# Side-chain swaps in a minibinder against an LprI-like protein

The starting design was a 70-residue minibinder, modelled with its first helix lying against a largely helical, acid-rich surface. Its target was the lysozyme inhibitor LprI-like N-terminal domain-containing protein of the Pseudomonas syringae group. Every structure and outcome below reflects a computational prediction, not a laboratory measurement.

Target sequence: MKTFLLTLALMTTAVTGVHAAQNPDASPCDGVEDDKQTLECSAYSRTTAEQLLKENFDNLLKRVQSQFVANKTQFNDFTSKLKTAQQAWEKLRDADCAVEVFPSAAGSKAFTISENDCVARMSDERSEYLESIAQE

Starting binder sequence: ERLSRYDLALALRVFRLYRNKNGLSEFKPKRYEEYYRDGNTYFEFESRRGDVLYVIRRPDGSYDFEVRRR

The two are predicted to dock like this:
């Protein structure tokens, strides 16, 4: 009676595929307990939302270029309309956020938090819209 | 739940930024799960084929990323 246990050598692959984008910066939004920390978090939240919006707009332009590679007139026309729409949206964002922050005292933390949150929310909504257009 | 109103919004933005930079368009923002494990908060974004992109928030507020292919 011979039982040989074949010990399979477990090849541990080192997880070393760290990309700079995997962990760009530590978020200040963990463990927020006071108004100063809320303000810092709201600013970070706005910055990431604006960064995403810029990237989504640029990616949309690339998609449009790819779709109209053989028709420069259509590409130019679509891009012109898209840029006009984005400028109009920026004006709407500023006006809407001015309304939203109106109840808060100018120069207060509450005013800045409300403004940051409004810009972040509107930027996320716009980013989602831009992802939805010119798909195929 | 002290930061719940920010937690999902941040994770979705970080997911989209990472996805954009790495060309991972198969992962969609509406197909995700959120859970807590071993001190980390996990946001799993699934593709149609069942591949998973993990967005992992560590206790220090940093984010980590992992892609698992089926």
């Amino acid at each position: 009676m011979k039982t040989f246990l074949l010990t399979l050598a477990l090849m541990t692959t080192a997880v070393t595929g760290v990309h700079a984008a995997q962990n760009p910066d530590a978020s200040p939004c963990d463990g927020v307990e006071d108004d100063k920390q809320t303000l810092e978090c709201s600013a970070y939240s706005r910055t990431t939302a604006e960064q995403l919006l810029k990237e989504n707009f640029d990616n949309l332009l690339k998609r449009v270029q790819s779709q109209f590679v053989a028709n420069k007139t259509q590409f130019n026309d679509f891009t012109s309309k898209l840029k006009t729409a984005q400028q109009a949206w920026e004006k709407l964002r500023d006006a809407d956020c001015a309304v939203e922050v109106f109840p808060s005292a100018a120069g207060s933390k509450a005013f800045t938090i409300s403004e940051n949150d409004c810009v972040a929310r509107m930027s996320d909504e716009r980013s989602e819209y831009l992802e939805s257009i010119a798909q195929e | 739940e002290r930061l719940s109103r920010y937690d999902l919004a941040l994770a979705l933005r970080v997911f989209r930024l990472y996805r954009n930079k790495n060309g991972l368009s198969e992962f969609k923002p509406k197909r995700y799960e959120e859970y807590y494990r071993d001190g980390n908060t996990y946001f799993e974004f699934e593709s149609r084929r069942g591949d998973v992109l993990y967005v992992i928030r560590r206790p220090d507020g940093s984010y980590d990323f992992e892609v698992r292919r089926r």

At one end of helix 1, binder Arg5 and Tyr6 engaged target Asp117, while Tyr6 and Leu10 lay against a target patch comprising Cys29, Cys41, Ser42, Tyr44 and Ser45. In the middle, binder Arg13 reached target Ser45, Thr48 and Asp124, and binder Leu17 rested against target Gln51, Leu52 and Glu55. Further along, binder Arg16 and Arg19 paired with target Glu131, and binder Asn20 hydrogen-bonded to target Asn56. Outside the helix, binder Gly61 shared a backbone hydrogen bond with target Ser27.

Each trial made one swap in the best design up to that point, called the parent, and was judged against it.

## 1. Tyr18Ser

Replacing Tyr18 in the binder's helix 1 with serine was predicted to be severely damaging. The tyrosine had no persistent contact with the target, yet the variant could not be placed reliably. The contacts do not explain this, although the aromatic ring may have supported the binder's own fold. The parent was retained.

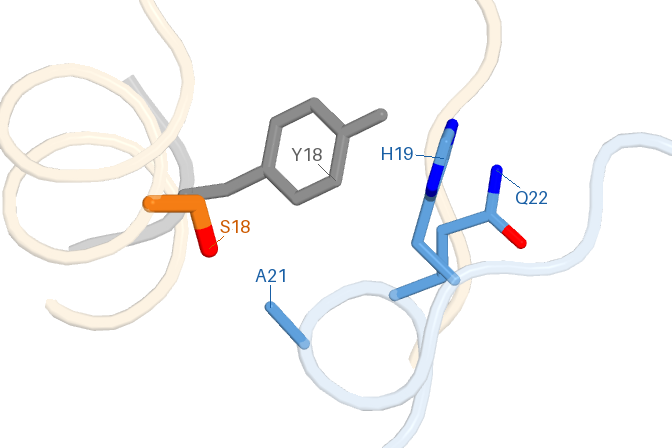
Tyr18Ser overlaid on the parent's pose near target His19, Ala21 and Gln22, with the old side chain gray, the new one orange and target residues blue. Dashes in these pictures mark polar contacts in a single prediction; the text follows the consensus of the predictions, so the two can differ.

## 2. Asn20Trp

The Asn20Trp swap, late in helix 1, was expected to reduce affinity sharply and was dropped. Asparagine had hydrogen-bonded to target Asn56, whereas tryptophan left no dependable binding arrangement. A bulky indole probably could not reproduce the small amide's polar contact.

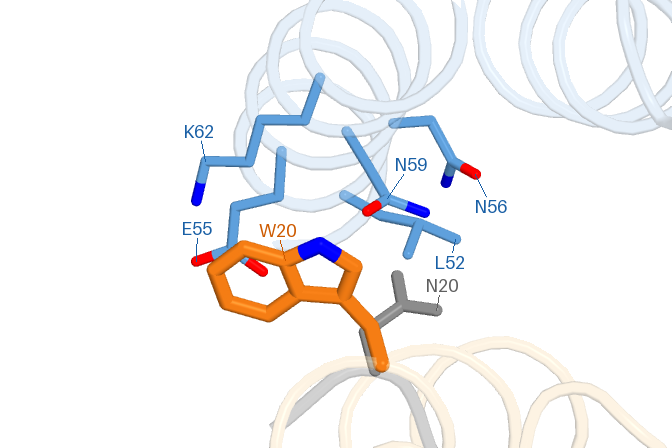
Asn20Trp beside target Leu52, Glu55, Asn56, Asn59 and Lys62.

## 3. Asn20His

Histidine in place of Asn20 was predicted to impair binding greatly. The link to target Asn56 again gave way to an uncertain complex. Because histidine is polar and much smaller than tryptophan, the pair of results suggested a need for asparagine's particular shape and hydrogen-bonding geometry. Asn20 stayed.

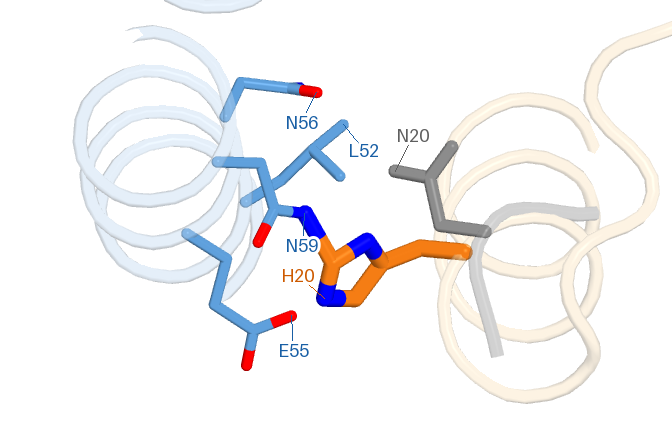
Asn20His with target Leu52, Glu55, Asn56 and Asn59.

## 4. Arg13Ser

Shortening Arg13, midway along helix 1, to serine was predicted to be very harmful. The arginine had hydrogen-bonded to target Thr48 and Ser45, including the latter's backbone, lain against Thr48, Ala49 and Leu52, and formed a salt bridge with Asp124. Serine has neither that reach nor that charge, which probably explains why the model found no convincing placement. The swap was discarded.

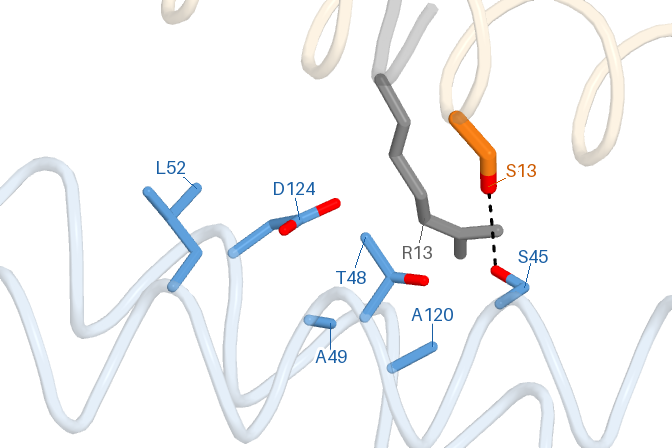
Arg13Ser among target Ser45, Thr48, Ala49, Leu52, Ala120 and Asp124.

## 5. Arg13Gly

For Arg13Gly, a large reduction in affinity was expected, and the parent stood. Glycine removed the whole side chain that had linked target Ser45 and Thr48 to Asp124, and no reliable complex emerged. Glycine can also destabilize a helix, but the serine result suggested that losing arginine was reason enough.

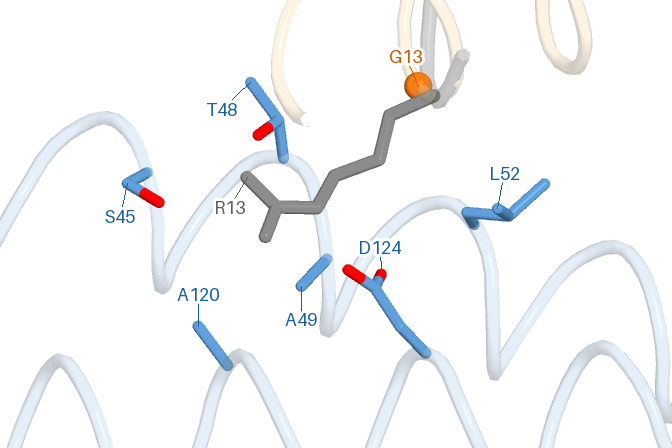
Arg13Gly superimposed on the parent's pose, facing target Ser45, Thr48, Leu52 and Asp124.

## 6. Arg19His

Exchanging Arg19 of helix 1 for histidine was predicted to be highly damaging. The arginine's only steady contact had been a salt bridge with target Glu131, and without it the binder's position became uncertain. Histidine, shorter and mostly uncharged at neutral pH, was presumably a poor partner for that carboxylate. Arg19 was kept.

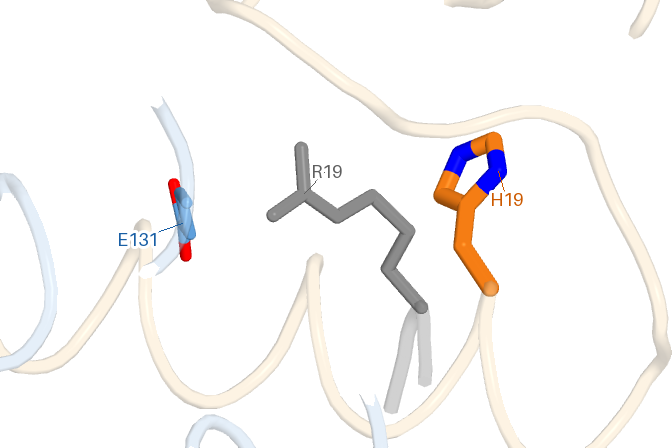
Arg19His laid onto the parent's pose beside target Glu131.

## 7. Arg13His

The Arg13His swap was predicted to impair binding severely and was set aside. No well-defined interface replaced the arginine's network with target Ser45, Thr48 and Asp124. Taken with serine and glycine, histidine suggested that this site favored arginine's combination of length, positive charge and hydrogen-bond donors.

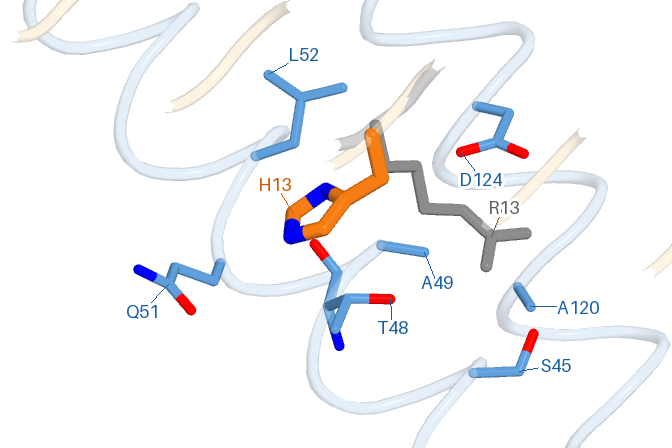
Arg13His on the parent's pose, with target Ser45, Thr48, Gln51, Leu52 and Asp124.

## 8. Asp64Leu

On binder strand 4, Asp64Leu was predicted to be tolerated, with no clear gain. Aspartate had made no lasting target contact, while leucine settled against target Gln22 and the binder's placement changed. The added contact apparently brought no net benefit, so the starting design remained the parent.

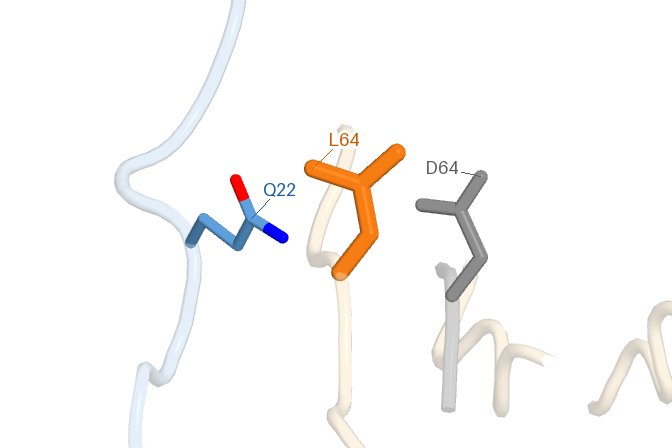
Asp64Leu next to target Gln22.

## 9. Lys21Arg

Changing Lys21 in helix 1 to arginine was predicted to improve binding. Lysine had not engaged the target consistently, but arginine lay against target Glu55, formed a salt bridge with it and hydrogen-bonded to the backbone of Gln22. Both residues are positive, so the benefit plausibly came from the broader hydrogen-bonding reach of the guanidinium group.

Elsewhere, binder Val14, Tyr63 and Phe65 gained contacts with target Pro24, Ser27 and Asn23, respectively. This variant became the parent.

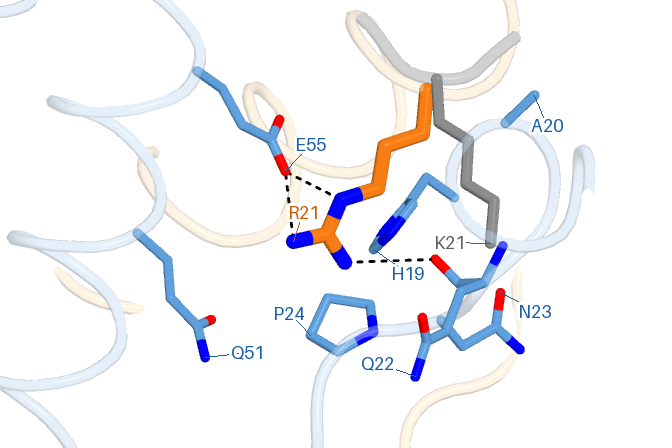
Lys21Arg with target Gln22, Asn23, Pro24, Gln51 and Glu55.

## 10. Asp7Gln

Early in helix 1, Asp7Gln was expected to enhance affinity. Aspartate had lacked a stable partner, whereas glutamine rested against target Cys29 and hydrogen-bonded both to its backbone and to Asp30. A longer, neutral amide can donate hydrogen bonds that a carboxylate cannot, and it may also have relieved repulsion from Asp30.

The binder resettled, bringing its Tyr6 against target Cys29 and Ser42 and moving its Leu10 from target Ser45 to Thr48. Binder Val14 left target Pro24, and binder Arg16 lost close packing with target Glu131 while keeping the salt bridge. The swap was carried forward alongside Lys21Arg.

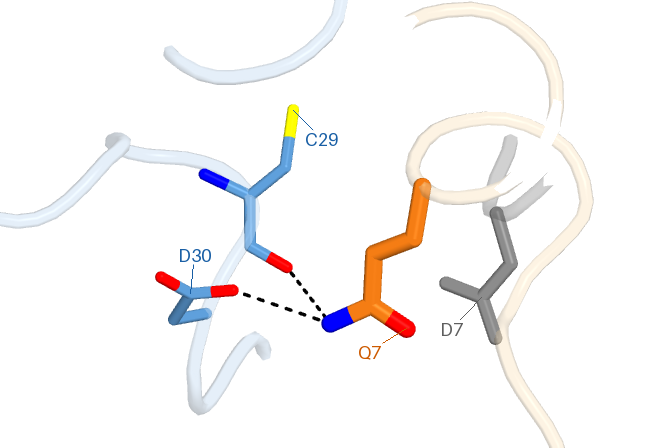
Asp7Gln beside target Cys29 and Asp30.

## 11. Leu17Arg

Arginine in place of Leu17 on helix 1 was predicted to be advantageous. In the parent, leucine had touched target Leu52 and Glu55. Arginine gave up Leu52 but stayed against Glu55 and added a salt bridge to it, while binder Asn20 gained a hydrogen bond to target Glu131. A long cationic side chain seemed to suit this acidic spot better than a purely hydrophobic one. The swap joined the parent.

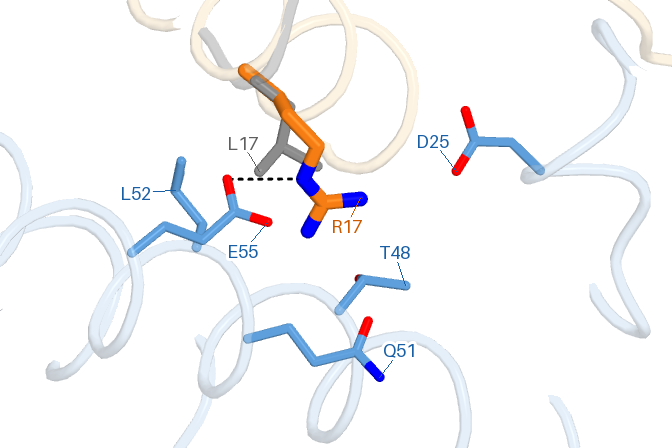
Leu17Arg near target Asp25, Thr48, Gln51, Leu52 and Glu55.

## 12. Arg31Gly

The loop swap Arg31Gly was predicted to be harmless but offered no advantage, and it was not adopted. Neither residue held a contact with the target. The contrast with Arg13Gly suggested that an arginine's value lay in its specific partners more than in its contribution to overall charge.

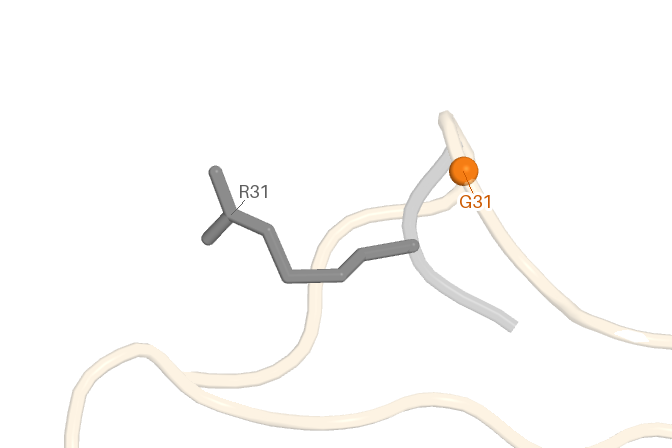
Arg31Gly, with no target residue close enough to be drawn.

## 13. Ser62His

Ser62His, on strand 4, was expected to leave affinity about the same. Serine had no regular partner on the target, and the larger imidazole acquired none, consistent with a position peripheral to the interface. The parent was unchanged.

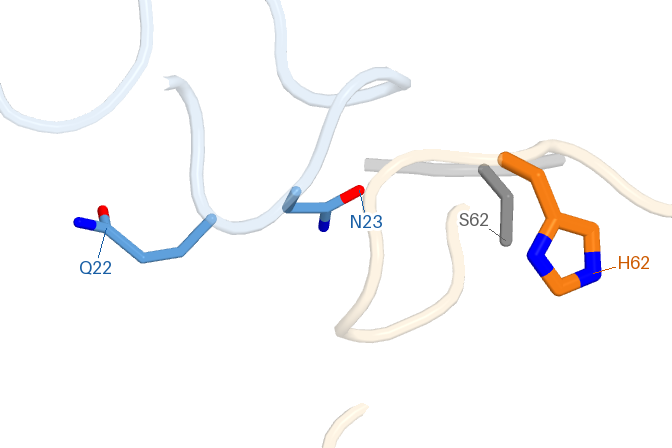
Ser62His near target Gln22 and Asn23.

## 14. Asp60Tyr

Substituting tyrosine for Asp60 in a binder loop was predicted to be neutral. Both residues only grazed target Asn23 and Ala26, although the binder sat differently after the swap. The ring apparently found no surface against which to bury itself, and Asp60 was retained.

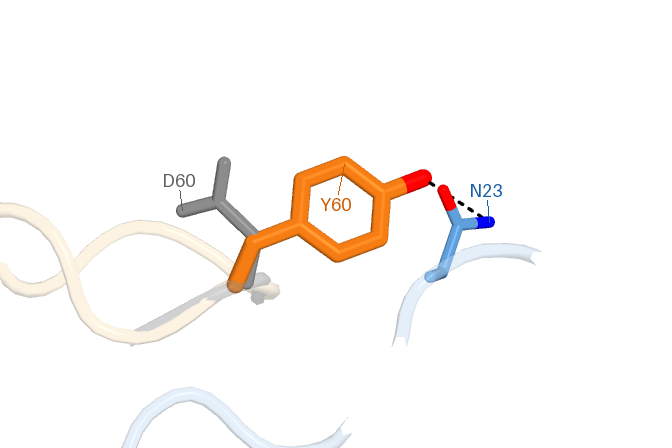
Asp60Tyr alongside target Asn23.

## 15. Lys30Arg

Little change in binding was predicted for Lys30Arg, and it was not taken forward. The loop lysine had brushed target Glu128, and arginine turned that approach into a salt bridge. Such a pairing on a loop may barely repay the cost of shedding water and immobilizing the side chain.

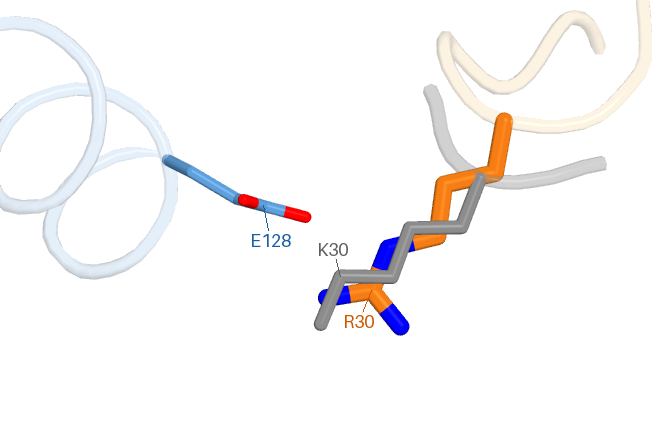
Lys30Arg facing target Glu128.

## 16. Arg19His

Made this time in the parent carrying Gln7, Arg17 and Arg21, Arg19His was predicted to be very harmful. Arg19 had still formed its salt bridge with target Glu131, and the histidine variant again lacked a trustworthy placement. The contacts gained since trial 6, including that of binder Asn20 with the same glutamate, apparently could not compensate. Arginine remained.

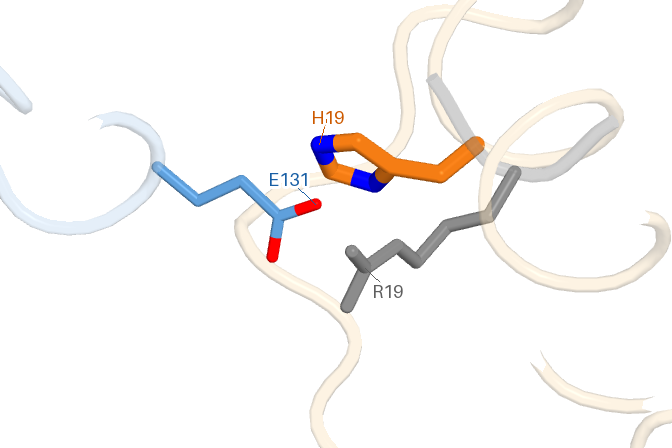
Arg19His overlaid on the current parent's pose, with target Glu131.

## 17. Ser62Arg

An arginine at Ser62 was predicted to be tolerated without improving binding. Where serine had made no sustained contact, the longer side chain just skimmed target Asn23 and found no acidic partner. As with histidine, this strand position appeared to matter little, and the parent was kept.

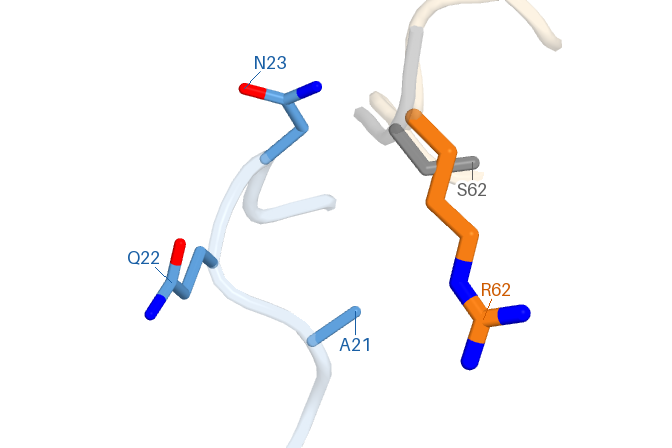
Ser62Arg near target Ala21, Gln22 and Asn23.

## 18. Arg16Ile

Replacing Arg16 in helix 1 with isoleucine was expected to reduce affinity greatly. The arginine had stretched across target Leu52 and Glu128 and formed a salt bridge with Glu131, whereas the variant could not be positioned with any certainty. Isoleucine might suit Leu52, but its short, branched, uncharged side chain was probably a poor match for the glutamates. The swap was rejected.

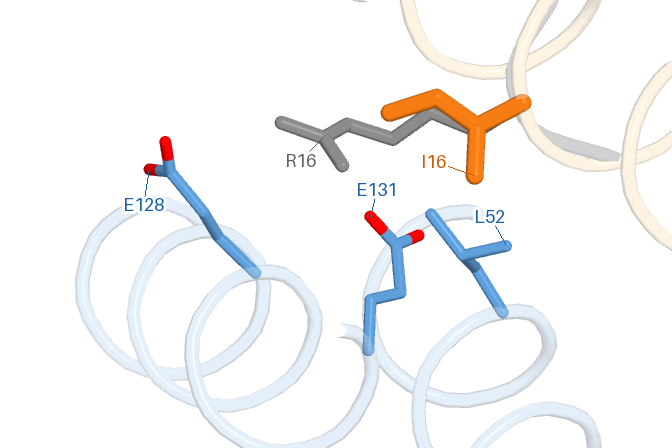
Arg16Ile superimposed on the parent's pose, with target Leu52, Glu128 and Glu131.

## 19. Asp64Glu

Lengthening Asp64 to glutamate was predicted to make no appreciable difference, leaving the parent in place. Neither acid engaged the target persistently. Together with the earlier leucine variant, this suggested that the interface depended little on this strand 4 side chain.

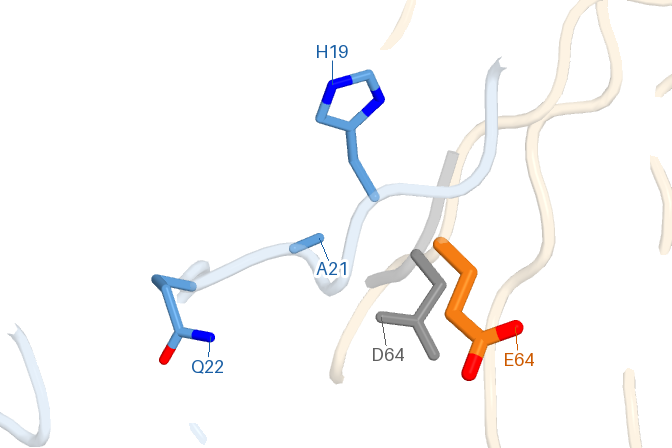
Asp64Glu with target His19, Ala21 and Gln22.

## The resulting design

The best design overall came from trial 11 and combined Asp7Gln, Leu17Arg and Lys21Arg. It was predicted to bind far better than the start, and its interface was modelled with confidence. Binder Arg17 and Arg21 both formed salt bridges with target Glu55, although Arg21 no longer held its bond to the Gln22 backbone. Binder Arg57, on strand 3, paired with target Asp30.

Final binder sequence: ERLSRYQLALALRVFRRYRNRNGLSEFKPKRYEEYYRDGNTYFEFESRRGDVLYVIRRPDGSYDFEVRRR

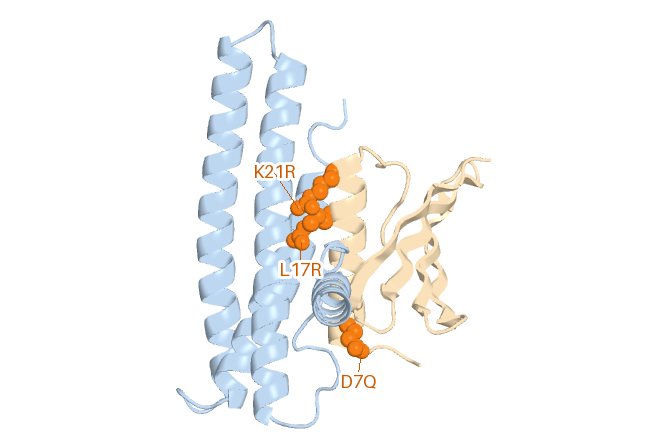
The whole final complex, with the target pale blue, the binder pale orange and the side chains changed from the start as orange spheres.

## What the target wants from a binder

The predictions favored a helix that presented arginines to the target's acidic residues: Arg13 to Asp124 and the surface around Ser45 and Thr48, Arg16 and Arg19 to Glu131, and Arg17 and Arg21 to Glu55. Neutral amides were preferred at binder position 7, where glutamine met target Cys29 and Asp30, and position 20, where asparagine met target Asn56 and Glu131. Binder Arg5, Tyr6 and Leu10 supplied charged, aromatic and aliphatic contacts, though no swap tested them.

The predictions argued against shorter, uncharged replacements for binder Arg13, Arg16 or Arg19, against rings at position 20, and against reducing Tyr18 to serine despite its lack of a steady target partner. Swaps at binder positions 30, 31, 60, 62 and 64 changed little, even when they added a contact. Every predicted gain came from matching a helix 1 side chain to a nearby carboxylate or backbone group on the target.